The target is the HicA toxin of a Fibrobacter toxin-antitoxin system.

Target sequence: MQPYISNNKDIRDFVLNILKSKKWEIARHGKHVILRHIEEGANKIFSIPCTPSDSRAFSNFCRDYYRYVREFLIQSGKIQNSIA

Starting nanobody, numbered sequentially along its chain: EVQLLESGGGEVQPGGSLRLSCAASGFTIILYILSWYRQAPGKQREWVSTIFPGGVTNYAESVKGRFTISRDNAKNTLYLQMSSLRAEDTAVYYCAAALPGVLEDFEPPPSEMDYWGQGTLVTVKP

Predicted structure:
């Protein structure tokens, strides 16, 4: 049985693809579904928009996710945005 | 039947500008990870730039400040605006697309791309 993610197909598909990396997990916290980063050094959760009304929810969720991922990769030294 | 079709390549003098286009059909581009790669003769294909769902962008250091990736939802088209072109920018440029959420690298490797264009040649004269 697959866990509940979101009523929005684009968000659901996006989160399902994120979970394939095995670096993130979902969990329920009361009425909310959260996406948690489980790599070493991570301390991030996102609230998953479960019943959003339009495509802005998808775009905003994606933007926040990729902004976080960029910062994490920079801080962990995996991508270069540091000066020599 | 997904298709990506690049255009806008050509010959340009150093310091010049070009705008590459990548027209997509068979999918909605704003839902996908969209990238440009380039391959010079005898070299490995290298990553140039990516735009992610939600609008976050990333650039190779060699092109940062000179190239701008963008997209137009109404035309379902990806763009690469290139300026201050140098001889080392000479290459065949490829657009590519992948399903979102699979890639956590901000420099997606070519092996992670699901769809590819055929390429457009950019030549910068010495």
């Amino acid at each position: 049985m697959q866990p509940y993610i979101s009523n929005n197909k684009d968000i659901r598909d996006f989160v399902l693809n994120i979970l394939k990396s095995k670096k993130w997990e979902i969990a329920r916290h009361g009425k909310h579904v959260i996406l948690r980063h489980i790599e070493e050094g991570a301390n991030k959760i996102f609230s998953i928009p479960c019943t959003p009304s339009d495509s802005r929810a998808f775009s905003n969720f994606c933007r926040d996710y990729y902004r976080y991922v960029r910062e994490f990769l920079i801080q962990s030294g995996k991508i270069q945005n540091s000066i020599a | 039947e997904v298709q990506l079709l690049e255009s806008g390549g050509g010959e340009v003098q150093p310091g010049g500008s070009l705008r590459l286009s990548c027209a997509a059909s068979g999918f909605t581009i704003i839902l996908y990870i969209l990238s440009w790669y380039r391959q010079a003769p005898g070299k490995q294909r290298e990553w140039v730039s990516t735009i992610f769902p939600g609008g976050v962008t990333n650039y190779a250091e060699s092109v940062k400040g000179r190239f701008t990736i963008s997209r137009d939802n109404a035309k379902n088209t990806l763009y690469l605006q290139m300026s201050s072109l140098r001889a080392e920018d000479t290459a065949v440029y490829y657009c590519a697309a992948a399903l979102p959420g699979v890639l956590e690298d901000f420099e997606p490797p070519p092996s992670e791309m699901d769809y590819w264009g055929q390429g457009t040649l950019v030549t910068v004269k010495p």

All structures and outcomes here are computed predictions, and real binding may differ.

The first step swaps I to V at position 30 in CDR1 and G to F at position 54 in CDR2, and predicted affinity falls sharply. Binder I30 originally grazes the target's F58, while G54 lies near its S59, C62 and R63. The variant cannot be placed reliably. A ring may be too bulky at 54, though neither swap is tested alone.

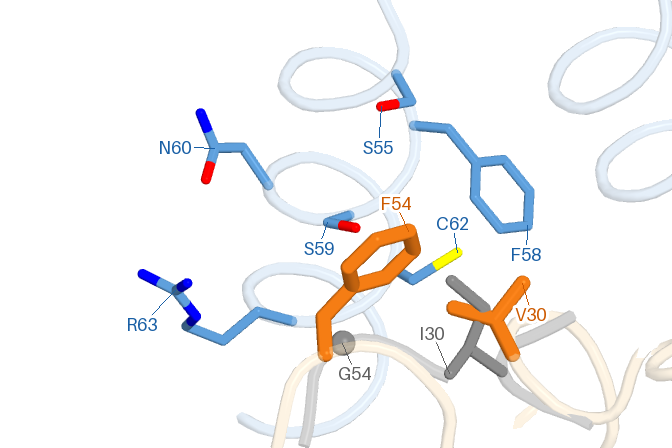
G to F at 54 and I to V at 30, overlaid on the earlier pose near target F58, C62 and R63, with old side chains gray, new ones orange and target residues blue. Dashes in these pictures mark polar contacts in a single prediction; a bond that most other predictions lack is treated as absent in the text.

Swapping F to Y at position 52, G to I at position 54 and G to I at position 101 is predicted to be very harmful. In the incumbent, still the starting design, F52 rests on target Y66, and the backbone of G101 in CDR3 hydrogen-bonds to target I18 and Y66. No dependable complex emerges, perhaps because branched side chains cannot fit where the glycines sit.

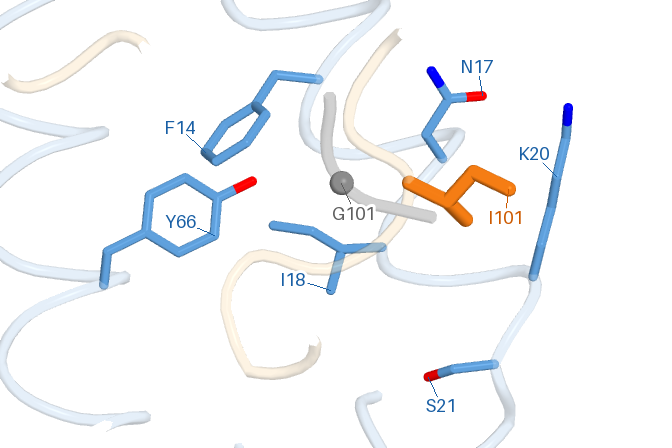
G to I at 101, on the earlier pose beside target N17, I18 and Y66.

With D to N at position 105 and F to Y at position 106, predicted affinity falls. Binder D105 has no lasting partner, but F106 lies against target Y66, V69, R70, L73 and I79. The variant's placement is uncertain; an added hydroxyl may suit this largely nonpolar patch poorly.

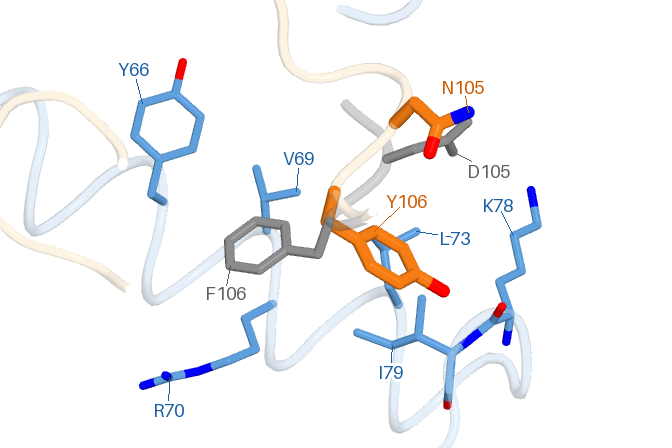
F to Y at 106 and D to N at 105, on the earlier pose near target V69, R70 and L73.

The next step, G to A at position 54, G to L at position 101 and L to A at position 103, is predicted to be harmful. It enlarges both glycines and trims a leucine that brushes target Y66. Crowding is again plausible, but there is no trustworthy pose to confirm it.

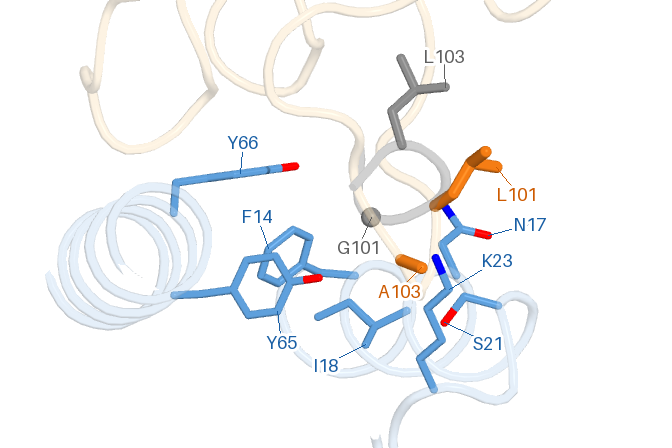
G to L at 101 and L to A at 103, on the earlier pose near target I18 and Y66.

In CDR1, I to F at position 29 and L to M at position 31 are predicted to be helpful, and this variant becomes the incumbent. Position 29 makes no stable contact either way. Binder L31 touches target D10 and F58, whereas the more flexible M31 reaches D13, F14 and F58. Binder I30 also settles against target F58 and P53 against F14, although P100 loses a backbone hydrogen bond to target N17. Fuller coverage of the two aromatic rings may explain the gain.

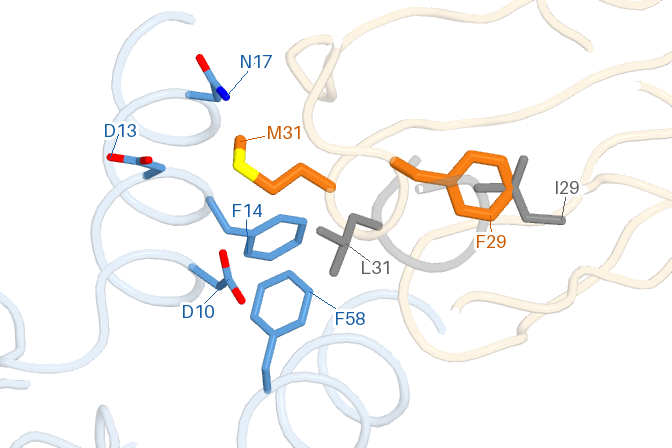
L to M at 31 and I to F at 29, with target D10, D13, F14 and F58.

Predicted affinity rises with L to T at position 103 and D to N at position 105, and both swaps carry forward. The pair removes a hydrophobic side chain and a negative charge, but neither position steadily touches the target before or after, so the contacts leave the gain unexplained.

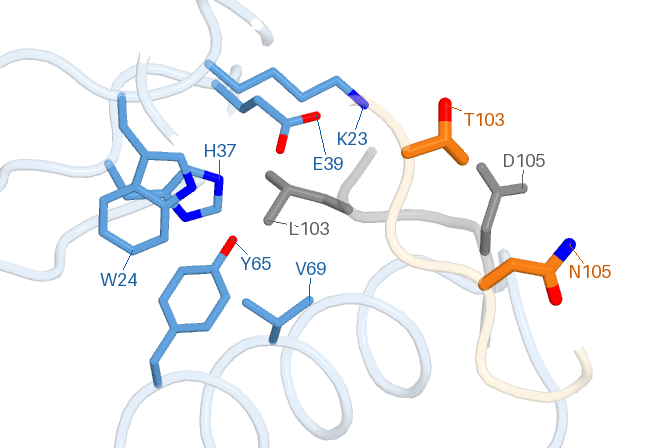
L to T at 103 and D to N at 105, with target K23, E39 and Y65.

Changing P to N at position 53 and E to R at position 104 is predicted to be very harmful. The incumbent's P53 sits against target C62 and Y66, while its E104 hydrogen-bonds to target Y65 and touches V69. The variant finds no convincing pose, which could reflect the loss of proline's rigid ring, the charge reversal, or both.

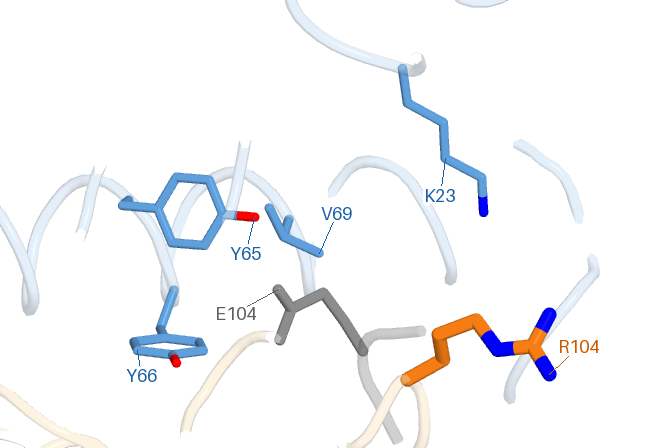
E to R at 104, on the earlier pose near target K23, Y65 and V69.

After a single swap, M to D at position 31, predicted affinity falls steeply. Binder M31 lies among target D10, D13, F14 and F58. The new complex is unresolved, but an aspartate would probably repel the two acids while giving the rings little to pack against.

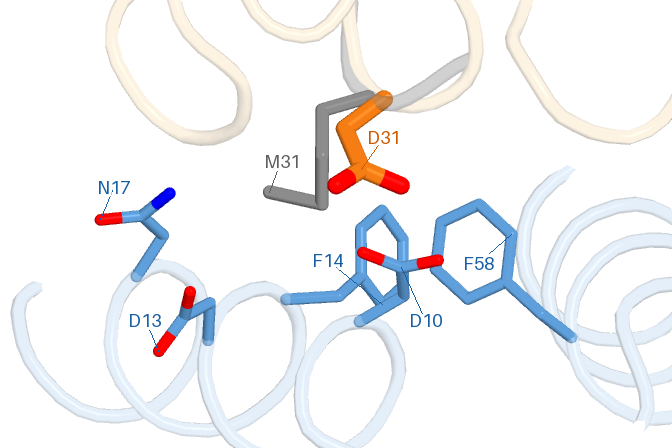
M to D at 31, on the earlier pose among target D10, D13, F14 and F58.

On its own, T to P at position 103 is predicted to be helpful and joins the incumbent. Where threonine has no regular partner, proline meets target Y66 and V69. Binder G101 also gains a backbone hydrogen bond to target Y65, and V102 reaches target I18. The ring likely adds nonpolar contact while holding CDR3 in a suitable shape.

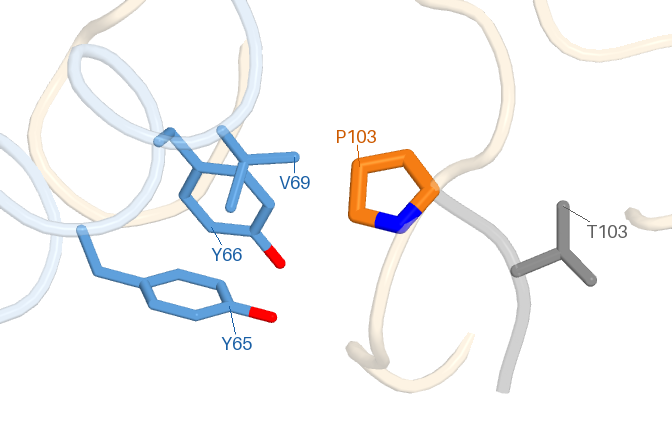
T to P at 103, with target Y65, Y66 and V69.

Pairing P to N at position 53 with P to I at position 103 makes predicted affinity fall a long way. Binder N53 keeps proline's contacts with target F14, C62 and Y66, and I103 adds target Y65 to Y66 and V69. However, the contacts just gained by binder G101 and V102 disappear, suggesting that one or both prolines matter for loop shape.

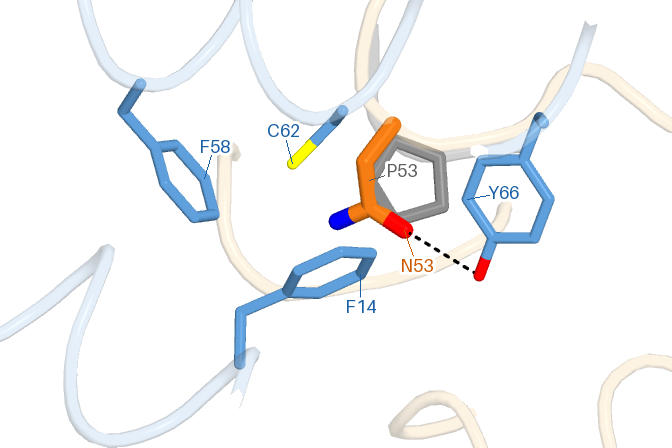
P to N at 53, with target F14, C62 and Y66.

Together, F to L at position 52 and G to R at position 54 are predicted to be very harmful. They remove the ring that meets target Y66 and put a long, positive side chain near target R63. Either could be costly, and the variant has no reliable placement.

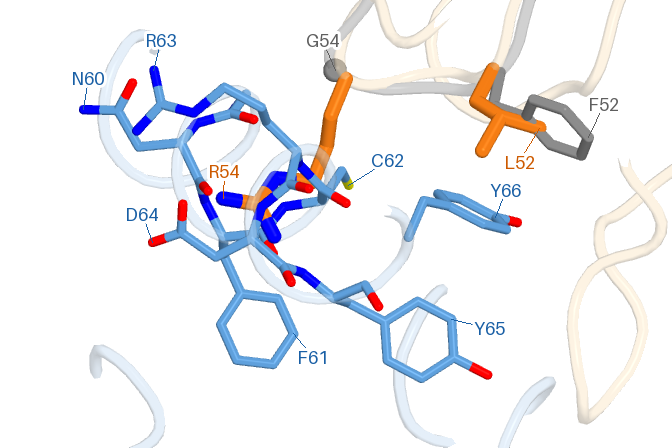
G to R at 54 and F to L at 52, on the earlier pose near target R63 and Y66.

With F to L at position 52 alone, predicted affinity also falls sharply. Leucine loses hold of target Y66 and the binder shifts, taking M31 off target D13 and F14, and P53 off F14. The phenylalanine thus seems to position the binder for contacts well beyond its own.

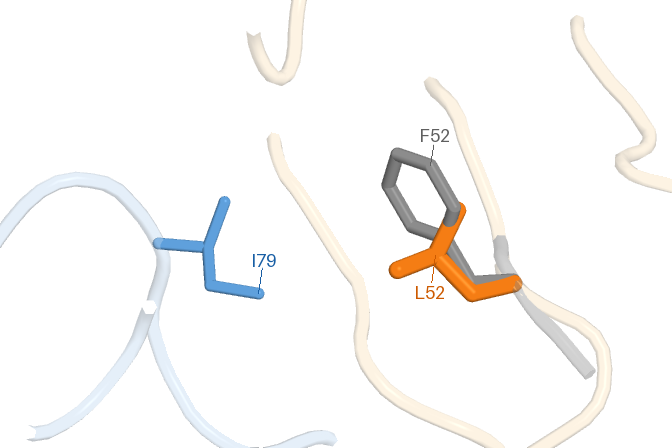
F to L at 52, with the old binder laid onto the new pose and target I79 drawn.

A step combining M to N at position 31, G to L at position 101 and N to M at position 105 is predicted to be very harmful. In the incumbent, M31 covers target F14 and F58, G101 bonds to target Y65, and N105 only skims target L73 and I79. Without a credible new pose, polarity at 31 and bulk at 101 remain only suspects.

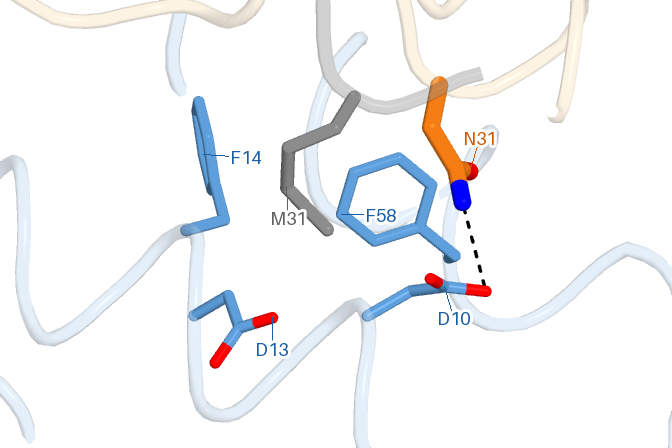
M to N at 31, with target D10, D13, F14 and F58.

For L to A at position 99 with P to L at position 103, predicted affinity falls. Position 99 loses a faint touch on target N17, position 103 leaves target Y66 and V69, and V102 leaves target I18. Binder F106 gains target I79, but E104 now approaches the similarly negative target E39. This fits a role for proline in organizing the loop.

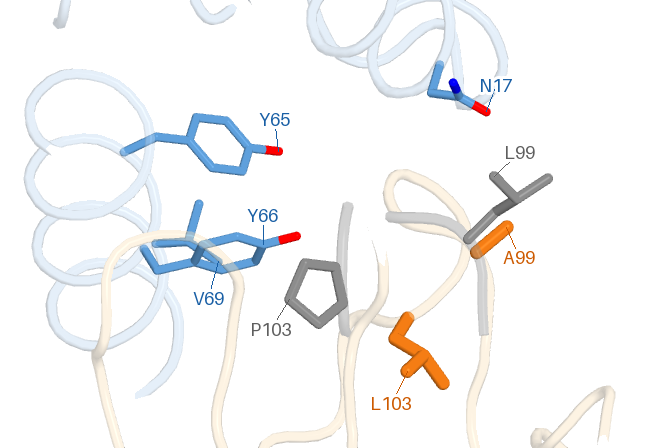
P to L at 103 and L to A at 99, with target N17, Y66 and V69.

Swapping M to N at position 31 and V to Q at position 56 is predicted to be very harmful. Binder N31 loses target F14 and only grazes D10, D13 and F58. Binder Q56 keeps target Y66 but loses R63, and T57 gives up a backbone hydrogen bond to target R70. Both swaps replace nonpolar groups with amides, which probably loosens the packing.

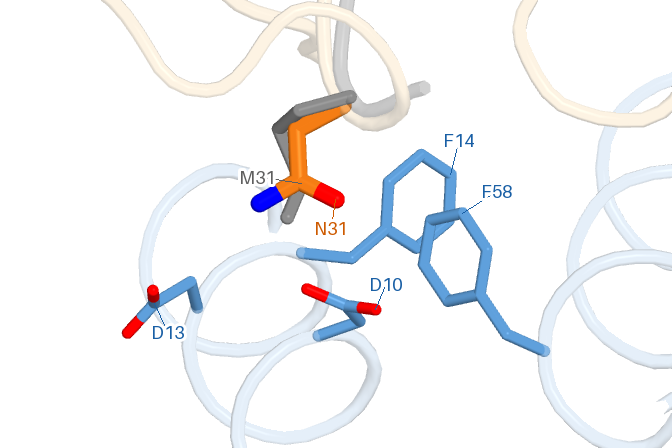
M to N at 31, beside target D10, D13, F14 and F58.

With T to K at position 28, I to R at position 30 and M to I at position 31, predicted affinity rises, giving a new incumbent. Binder T28 hardly reaches target D10, whereas K28 forms a salt bridge with target D13, despite the target's positive K9 nearby. Binder R30 retains isoleucine's contacts with target D10 and F58 and adds a salt bridge to D10. Binder I31 keeps methionine's partners except target F14, and V102 loses target I18. The charge pairing plausibly outweighs these losses, though no swap is isolated.

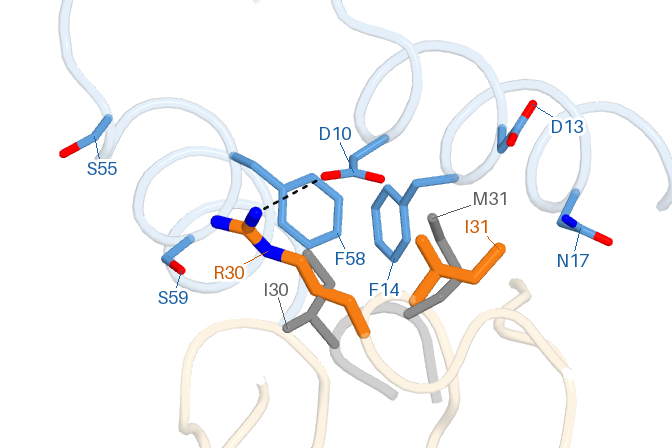
M to I at 31 and I to R at 30, with target D10, D13 and F58.

The combination of F to V at position 52, P to M at position 53 and V to D at position 102 is predicted to be very harmful. Binder V52 still meets target Y66, and M53 adds target F58, but D102 abandons valine's contacts with target S21, K23 and W24. Binder K28 and I31 also lose target D13, V56 loses target R63, and E104 nears target E39. The disruption spans all three loops and cannot be assigned to one swap.

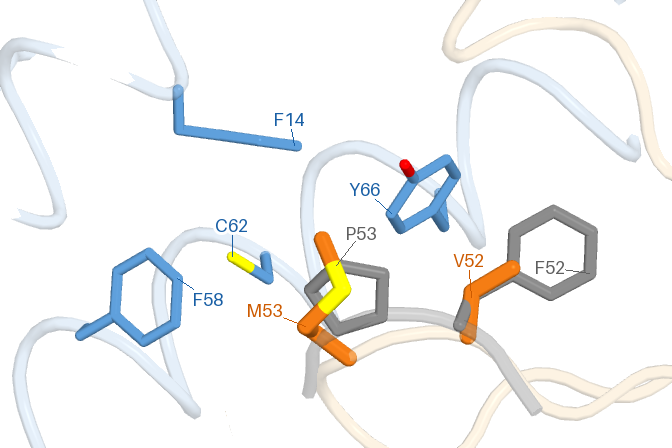
P to M at 53 and F to V at 52, with target F14, F58, C62 and Y66.

The best design overall differs from the start by K28, F29, R30, I31, P103 and N105. Its predicted affinity is far higher, and its interface is modelled with confidence.

Final sequence: EVQLLESGGGEVQPGGSLRLSCAASGFKFRIYILSWYRQAPGKQREWVSTIFPGGVTNYAESVKGRFTISRDNAKNTLYLQMSSLRAEDTAVYYCAAALPGVPENFEPPPSEMDYWGQGTLVTVKP

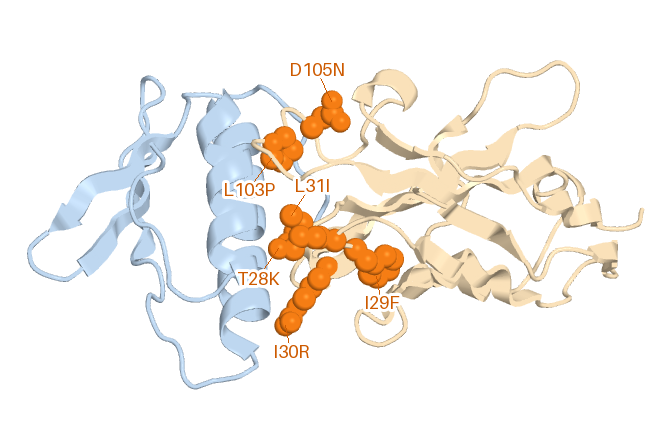
The final complex, with the target pale blue, the binder pale orange and side chains that differ from the start as orange spheres.

In CDR1, the predictions favor positive side chains at 28 and 30, facing target D13 and D10, and a hydrophobic one, such as isoleucine or methionine, at 31 beside target F58. In CDR2, they favor F52, P53 and V56 gathered around target Y66. In CDR3, they favor P100 against target F14 and N17, a nonpolar V102 by target W24, E104 paired with target K23, and a rigid P103 and aromatic F106 on target Y66 and V69.

The clearest things to avoid are aspartate at binder position 31 and leucine at 52, each predicted to be very harmful alone. The predictions also disfavor asparagine at 31, replacing either proline at 53 or 103, and enlarging the glycines at 54 and 101, although those losses all come from combined swaps.